# A nanobody against a Nocardia DUF4254 protein

Our target is a DUF4254 domain-containing protein from Nocardia: MSWADFHARTDILHTVLDRVARSRLPLNPADPTLFEGLPELERLFGGVDGVLLALRARWQNHLDVKLEHALAQGKSVPQVVHELTAEQPALRAILDAFDTDRLYYRRPRARALAG

Our starting binder is a nanobody: EVQLQASGGGFVQPGGSLRLSCAASGYTASLQYVGWFRQAPGKEREFVSAIEWGGSGYTYYADSVKGRFTISRDNSKNTVYLQMNSLRAEDTATYYCAPLSEERNYDIESLEKYWGQGTQVTVSS

Predicted starting complex, target first:
């Protein structure tokens, strides 16, 4: 996978989140348009499950960073989650609509997609 | 902020091996990916490899290093490694590491604040 492929993954993630931001809530996980028309999705992510796992990882990274600062400020975990949800509503909405914990624990860990 | 420091360079004969280290300190919870870059004399800095810091540990390789270089991580030591095998003269460069994110596209120049001194790899007979 090349540097251009890294950017193509970024473009797919942005496109999916933009589609979610324009969708009516609660998000319909059966909506075929969320992942439609993304020809490199299978190659770059191994499918929709890979996209969802990448988005889960992004959420967790942001949450971990906020917790590092906010717990020193006396904020509870629910307060931090509330703040992050307000900052990134599309990311929270897609993760709420799909059970990404089941995907994470059932899927064999990948070491590399190309090689 | 996170700080990344590359080390482990040296002199090696063609066909030889070296292992580079990228040590992370500071806000390491913010890391999504760690990338390796290199710059040969008279050339622009180029991408070499990247690894996802957490999660599934996806890896990326430039075509020029595939099959010869292996990127790995040890999160307990806050370190990413680049194992370089079957080294060639064209691998001679200063090697740098930097944090990467899939939240936006990058020009390589936007990573300048992370580049530090790097670590020199010289492949010569």
């Amino acid at each position: 996978m090349s540097w251009a492929d890294f950017h193509a993954r970024t473009d797919i993630l942005h496109t999916v989140l933009d589609r979610v931001a324009r969708s009516r809530l609660p998000l319909n996980p059966a909506d075929p348009t969320l992942f439609e028309g993304l020809p490199e999705l299978e190659r770059l992510f191994g499918g929709v499950d890979g996209v969802l796992l990448a988005l889960r990882a992004r959420w967790q990274n942001h949450l971990d960073v906020k917790l590092e600062h906010a717990l020193a400020q006396g904020k509870s975990v629910p307060q931090v989650v509330h703040e992050l949800t307000a900052e990134q509503p599309a990311l929270r909405a897609i993760l709420d609509a799909f059970d990404t914990d089941r995907l994470y624990y059932r899927r064999p860990r990948a070491r590399a997609l190309a090689g | 902020e996170v700080q990344l420091q590359a080390s482990g360079g040296g002199f090696v004969q063609p066909g030889g091996s070296l292992r580079l280290s990228c040590a992370a300190s500071g806000y390491t919870a913010s890391l999504q990916y760690v990338g390796w870059f290199r710059q040969a004399p008279g050339k622009e800095r180029e991408f070499v490899s990247a690894i996802e810091w957490g999660g599934s540990g996806y890896t990326y390789y430039a075509d020029s290093v595939k099959g010869r270089f292996t990127i790995s991580r040890d999160n307990s030591k806050n370190t990413v490694y680049l194992q370089m095998n079957s080294l060639r003269a064209e691998d001679t460069a200063t090697y740098y590491c930097a944090p990467l994110s899939e939240e936006r596209n990058y020009d390589i120049e936007s990573l300048e604040k992370y580049w530090g001194q790097g670590t020199q790899v010289t492949v010569s007979s």

The site is mostly helical, joining the target's N-terminal stretch, including Trp3, Phe6 and Arg9, to a stretch around its Asn61 and His62. Numbering is sequential along each chain, not by an antibody scheme.

Every structure and change in binding here is computed, not measured. Each trial is compared with the best design so far, the parent sequence.

## Around target Phe6 and Arg9

We begin with Tyr58Arg in CDR2, where tyrosine only grazes target Arg9 and Phe45. With this edit, the binder is predicted to grip far better, and we carry it forward. The arginine lies against target Met1 and Arg9. Closer packing may help, but with two positive charges adjacent, the contacts hardly explain so large a gain.

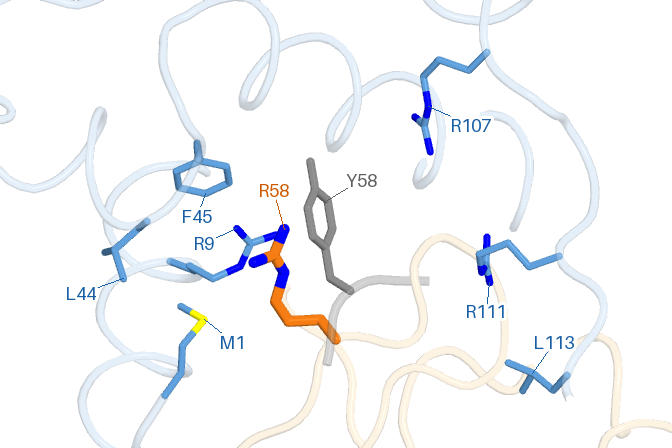
Tyr58Arg near target Met1 and Arg9, with the old side chain gray, the new one orange and target residues blue. In every panel, a dashed line is a polar contact in that particular model; a bond that most other predictions lack is treated as absent in the text.

Next, Tyr33Lys replaces a CDR1 ring resting on target Phe6. Should it be made, predicted recognition deteriorates sharply. No reliable pose emerges; presumably a charged side chain is a poor partner for phenylalanine.

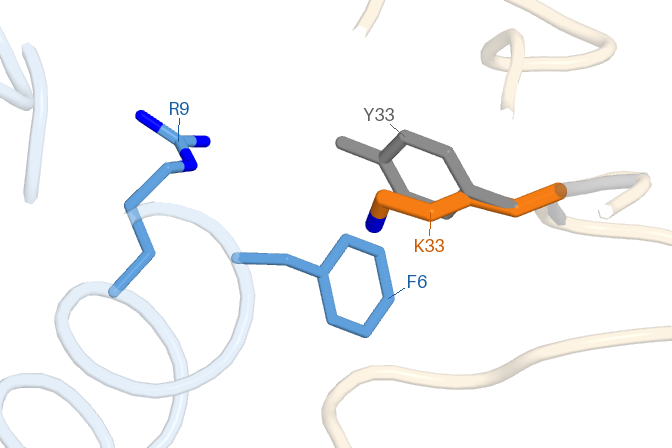
Tyr33Lys overlaid on the parent pose, with target Phe6 and Arg9.

## CDR3 and its neighboring loops

In Tyr27Ser/Ser30Leu/Glu103Leu, the outgoing tyrosine touches target Glu68 and hydrogen-bonds to His69, while the serine skims target Asn61 and Val65. The glutamate lies against target Arg58 and hydrogen-bonds to His62. These edits are expected to render the binder far less potent. Ser27 has no steady partner, and Leu103 reaches target Leu13 and His14 but loses His62. Two backbone hydrogen bonds vanish elsewhere, so the damage may be shared.

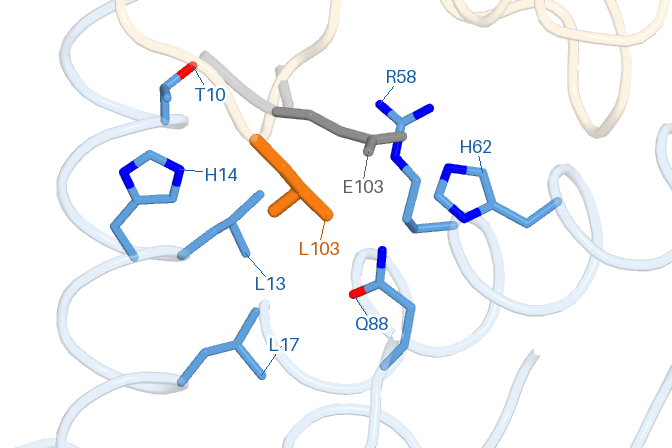
Glu103Leu among target Leu13, His14, Arg58 and His62.

Gly54Tyr/Glu103Arg changes that same glutamate and a glycine that brushes target Arg111. The mutant is predicted to bind far less avidly, and its placement is uncertain. Losing the glutamate's fit beside target Arg58 and His62 is one plausible cause; the added tyrosine is another.

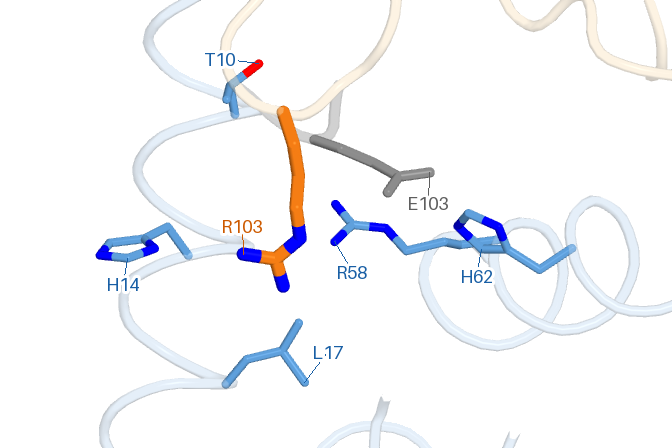
Glu103Arg overlaid on the parent pose, with target Arg58 and His62.

Leu100Gly/Glu102His alters a leucine seated on target Trp3 and Phe6, and a glutamate salt-bridged to target Arg9. This variant is computed to be a much weaker binder, without a dependable pose. Glycine may leave the aromatic patch uncovered, though we cannot separate the edits.

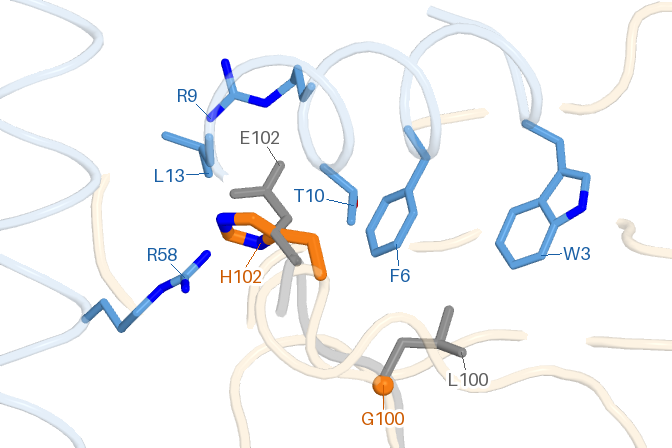
Leu100Gly/Glu102His overlaid on the parent pose, with target Trp3, Phe6 and Arg9.

Glu102Asn/Tyr106Asn replaces that salt-bridging glutamate and a tyrosine lying on target Trp3 and Phe6. The short version: better predicted binding, and a new parent sequence. Asn102 touches target Thr10 and Leu13 and adds a side-chain hydrogen bond to target Arg58, which now forms a salt bridge with binder Glu103. Asn106 still meets target Trp3. This polar network may outweigh the lost bridge.

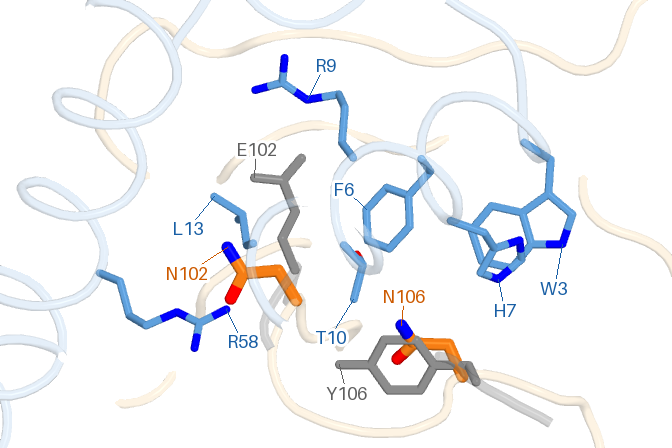
Glu102Asn/Tyr106Asn with target Trp3, Thr10, Leu13 and Arg58.

Tyr27Met/Glu103His exchanges the hydrogen-bond partners of target His69 and His62, respectively. With these edits, the modelled grip is far worse, and no pose is trustworthy. Histidine cannot supply the glutamate's negative charge, which may contribute.

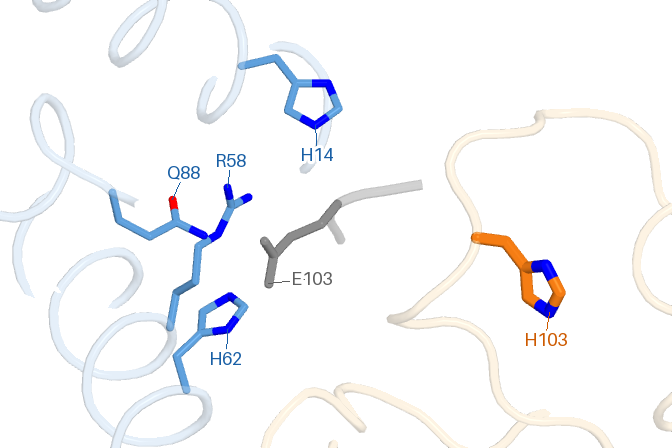
Glu103His overlaid on the parent pose, with target Arg58 and His62.

Glu52Asp/Ser101Leu concerns a glutamate with no steady target contact and a serine that just reaches target Phe6. Make these edits, and recognition is expected to deteriorate greatly. There is no reliable pose, and the old contacts explain little. Perhaps the residues support loop shape.

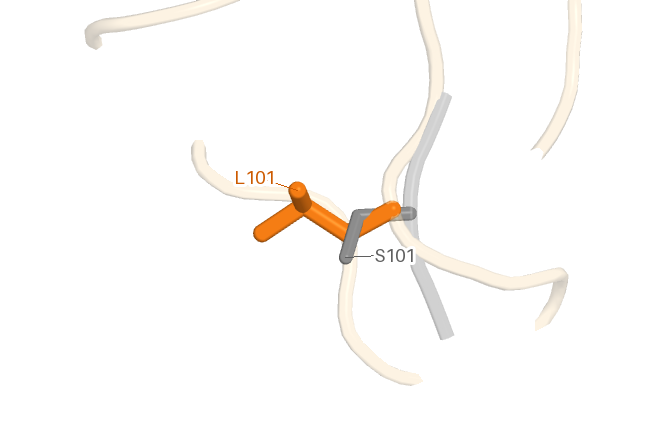
Ser101Leu overlaid on the parent pose, with no target residue close enough to draw.

## The CDR1 and CDR2 contacts

Now consider Tyr27Pro/Ala29Val/Arg58Val. The tyrosine contacts target Val65 and His69, the alanine target Val65 and Glu68, and the arginine target Met1 and Arg9. The edits are predicted to render the binder more potent, and all three enter the parent sequence. Pro27 makes no lasting contact, but Val29 nestles against target Asp64, Val65 and Glu68, its backbone hydrogen-bonding to target Asn61. Val58 keeps target Met1 without the charge conflict. A better-seated CDR1 may be the reason.

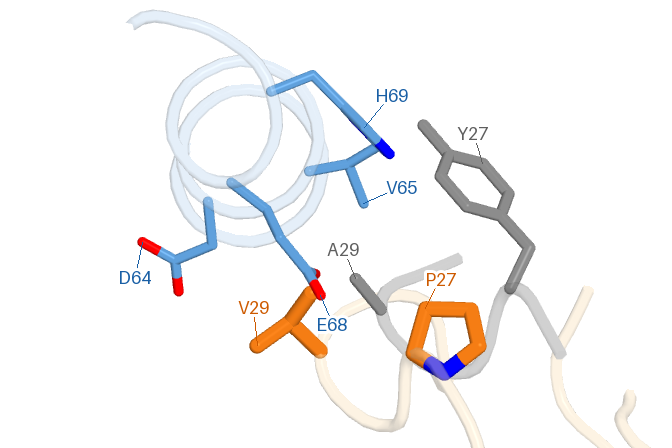
Tyr27Pro/Ala29Val beside target Asp64, Val65, Glu68 and His69.

Tyr33Arg returns us to the ring on target Phe6. This mutant is expected to bind far less avidly, and it cannot be placed with confidence. Lysine and arginine now agree, suggesting that this spot prefers an uncharged ring to a flexible cation.

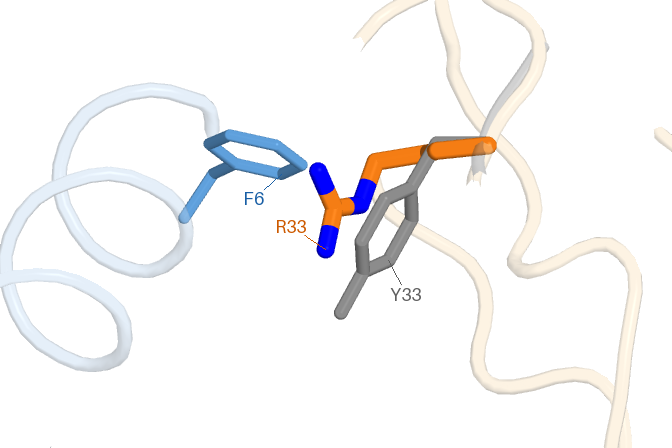
Tyr33Arg overlaid on the parent pose, with target Phe6.

Pro27Tyr/Val58Arg restores two earlier residues, replacing a proline without steady contacts and a valine on target Met1. The variant is a weaker binder in the prediction. Yet Tyr27 hydrogen-bonds to target His69 and the Val65 backbone, and the arginine again meets target Met1 and the like-charged Arg9. More contacts need not mean a better design.

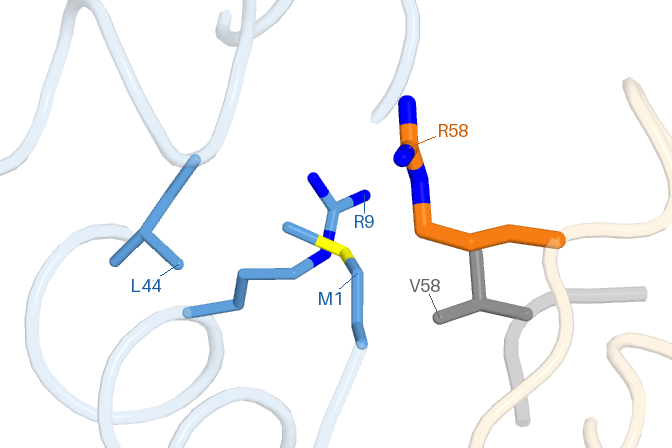
Val58Arg near target Met1, Arg9 and Leu44.

Thr59Phe/Glu103Tyr/Asn106Trp puts aromatics in place of a threonine grazing target Met1, the glutamate at target Arg58 and His62, and an asparagine on target Trp3. In short: far worse predicted binding. No convincing pose appears, and either crowding or loss of the glutamate could be responsible.

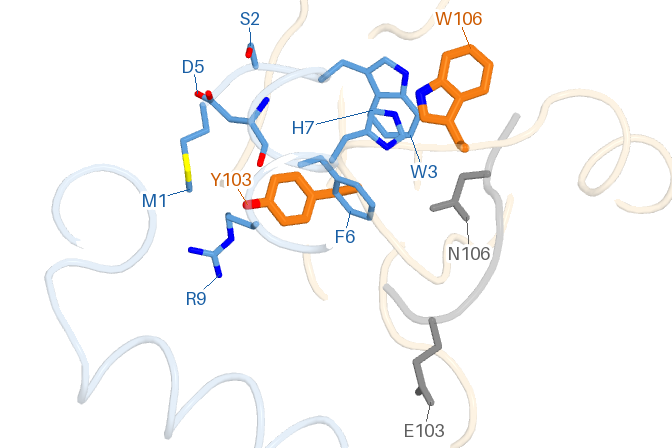
Glu103Tyr/Asn106Trp overlaid on the parent pose, with target Trp3, Phe6 and His7.

Here is Val58Arg alone, changing the residue on target Met1. The modelled grip is about the same, so valine stays. Arginine adds contact with target Arg9, bringing like charges together, while binder Asn102 leaves target Thr10. Since this edit is neutral here, the decline with Pro27Tyr/Val58Arg probably reflects the tyrosine.

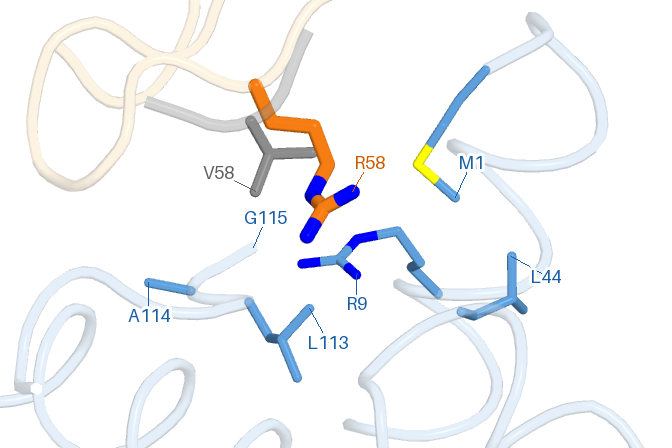
Val58Arg with target Met1, Arg9, Leu44 and Leu113.

## Along target Asn61 and His62

Leu31Tyr changes a residue whose backbone hydrogen-bonds to target Asn61. Should it be made, predicted recognition deteriorates. The bond survives, and binder Thr28 and Glu103 gain interactions, but Val29 loses target Val65 and Tyr60 loses target Ser2. The larger ring may unsettle nearby packing.

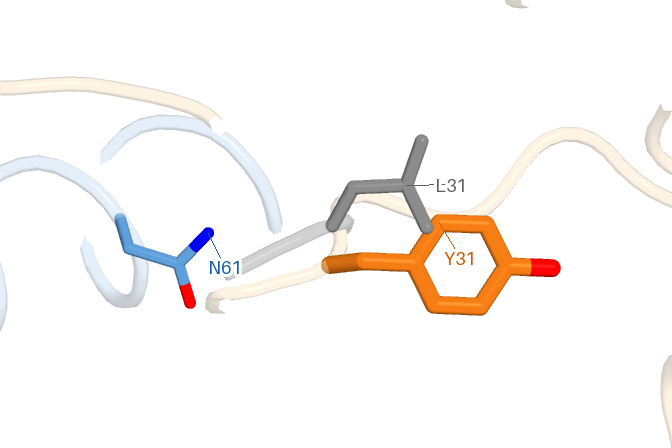
Leu31Tyr beside target Asn61.

Leu31Ile/Glu103Gln makes conservative swaps in the partners of target Asn61 and His62. The mutant is computed to bind far less avidly, with its pose unresolved. Losing the charge could matter, as could branching next to a hydrogen-bonded backbone.

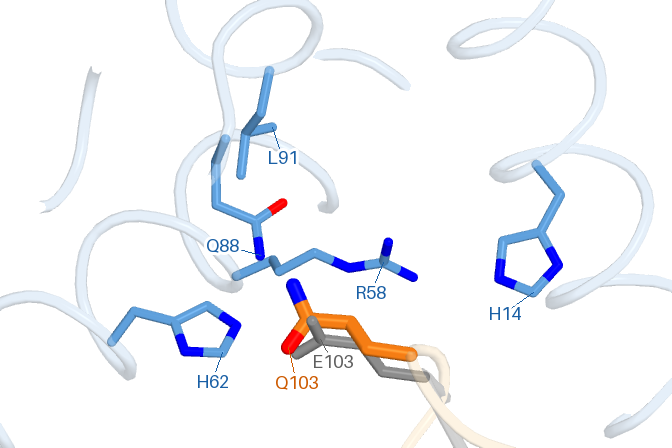
Glu103Gln among target His14, Arg58 and His62.

Ser30Lys/Ser101Thr/Glu103Asp replaces serines that skim target Val65 and Phe6, plus the glutamate at target Arg58 and His62. This is a much weaker predicted binder. Lys30 rests on target Val65, and Asp103 keeps the His62 bond and salt-bridges to target Arg58, though Asn106 loses target Trp3. The contacts do not readily explain so large a drop.

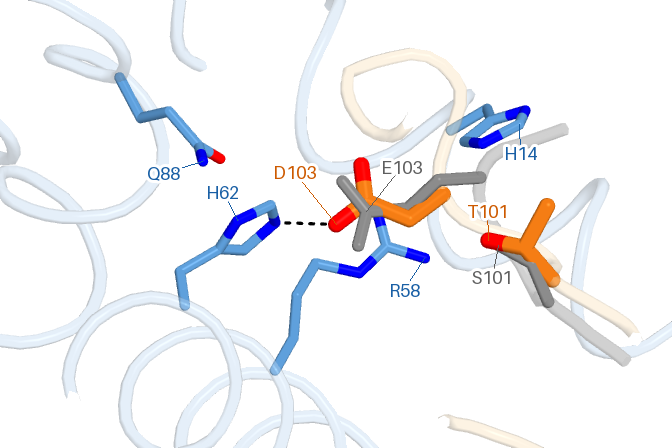
Ser101Thr/Glu103Asp with target His14, Arg58 and His62.

## CDR3 over target Trp3 and Phe6

Ser101Pro/Asn106Tyr changes the serine near target Phe6 and the asparagine on target Trp3. The pair is expected to leave the binder far less potent. The pose shifts: Tyr106 gains target His7 and Arg104 salt-bridges to target Asp11, but Val29 loses target Asn61 and Val65. A reshaped CDR3 may pull CDR1 out of place.

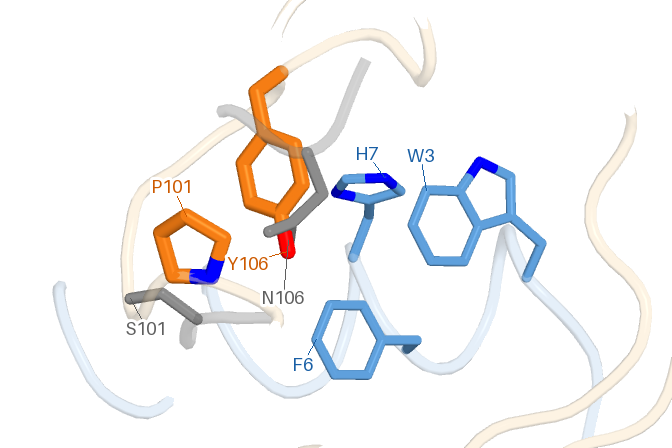
Ser101Pro/Asn106Tyr with target Trp3, Phe6 and His7, the old binder overlaid on the new pose.

Val58Ile/Leu100Met/Asn102His replaces the valine on target Met1, the leucine on target Trp3 and Phe6, and the asparagine at target Thr10 and Arg58. The short version: little predicted change, so the parent sequence stays. Met100 covers both rings, and His102 hydrogen-bonds to target Thr10 and His14, while Ile58 makes only light contact and Asn106 loses target Trp3. Gains and losses may cancel. Tolerance of histidine here also casts suspicion on the glycine in Leu100Gly/Glu102His.

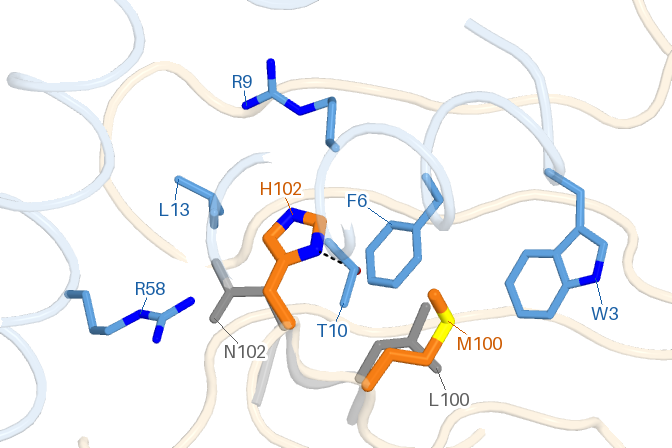
Leu100Met/Asn102His with target Trp3, Phe6, Thr10 and Arg58.

## The whole interface

The best design carries Tyr27Pro/Ala29Val/Tyr58Val/Glu102Asn/Tyr106Asn and is predicted to bind far better than the start: EVQLQASGGGFVQPGGSLRLSCAASGPTVSLQYVGWFRQAPGKEREFVSAIEWGGSGVTYYADSVKGRFTISRDNSKNTVYLQMNSLRAEDTATYYCAPLSNERNNDIESLEKYWGQGTQVTVSS

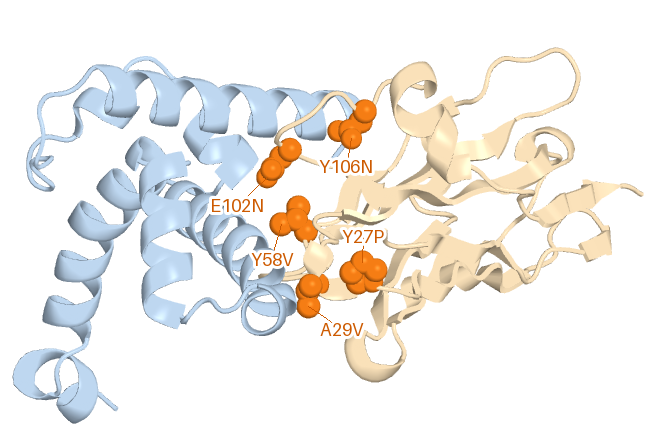
The final complex, with the target pale blue, the binder pale orange and side chains that differ from the start as orange spheres.

So what does this target want? Over its Trp3 and Phe6, the predictions favor hydrophobic cover from binder Tyr33, Phe37, Phe47 and a leucine, or perhaps methionine, at 100. Binder Tyr60 and the Tyr61 backbone hydrogen-bond to target Arg9 and Met1, though these framework positions go untested. At binder position 58, valine and arginine serve about equally.

Along the other stretch, the predictions favor a CDR1 with Pro27, Val29 and Leu31, offering backbone hydrogen bonds to target Asn61. In CDR3 they favor Asn102 together with Asn106, and Glu103 facing target Arg58 and His62.

They argue against positive charge at binder position 33 and tyrosine at 31. Replacing Ser101 or Glu103 also looks risky: every such variant fares far worse in prediction, although each carries other edits too.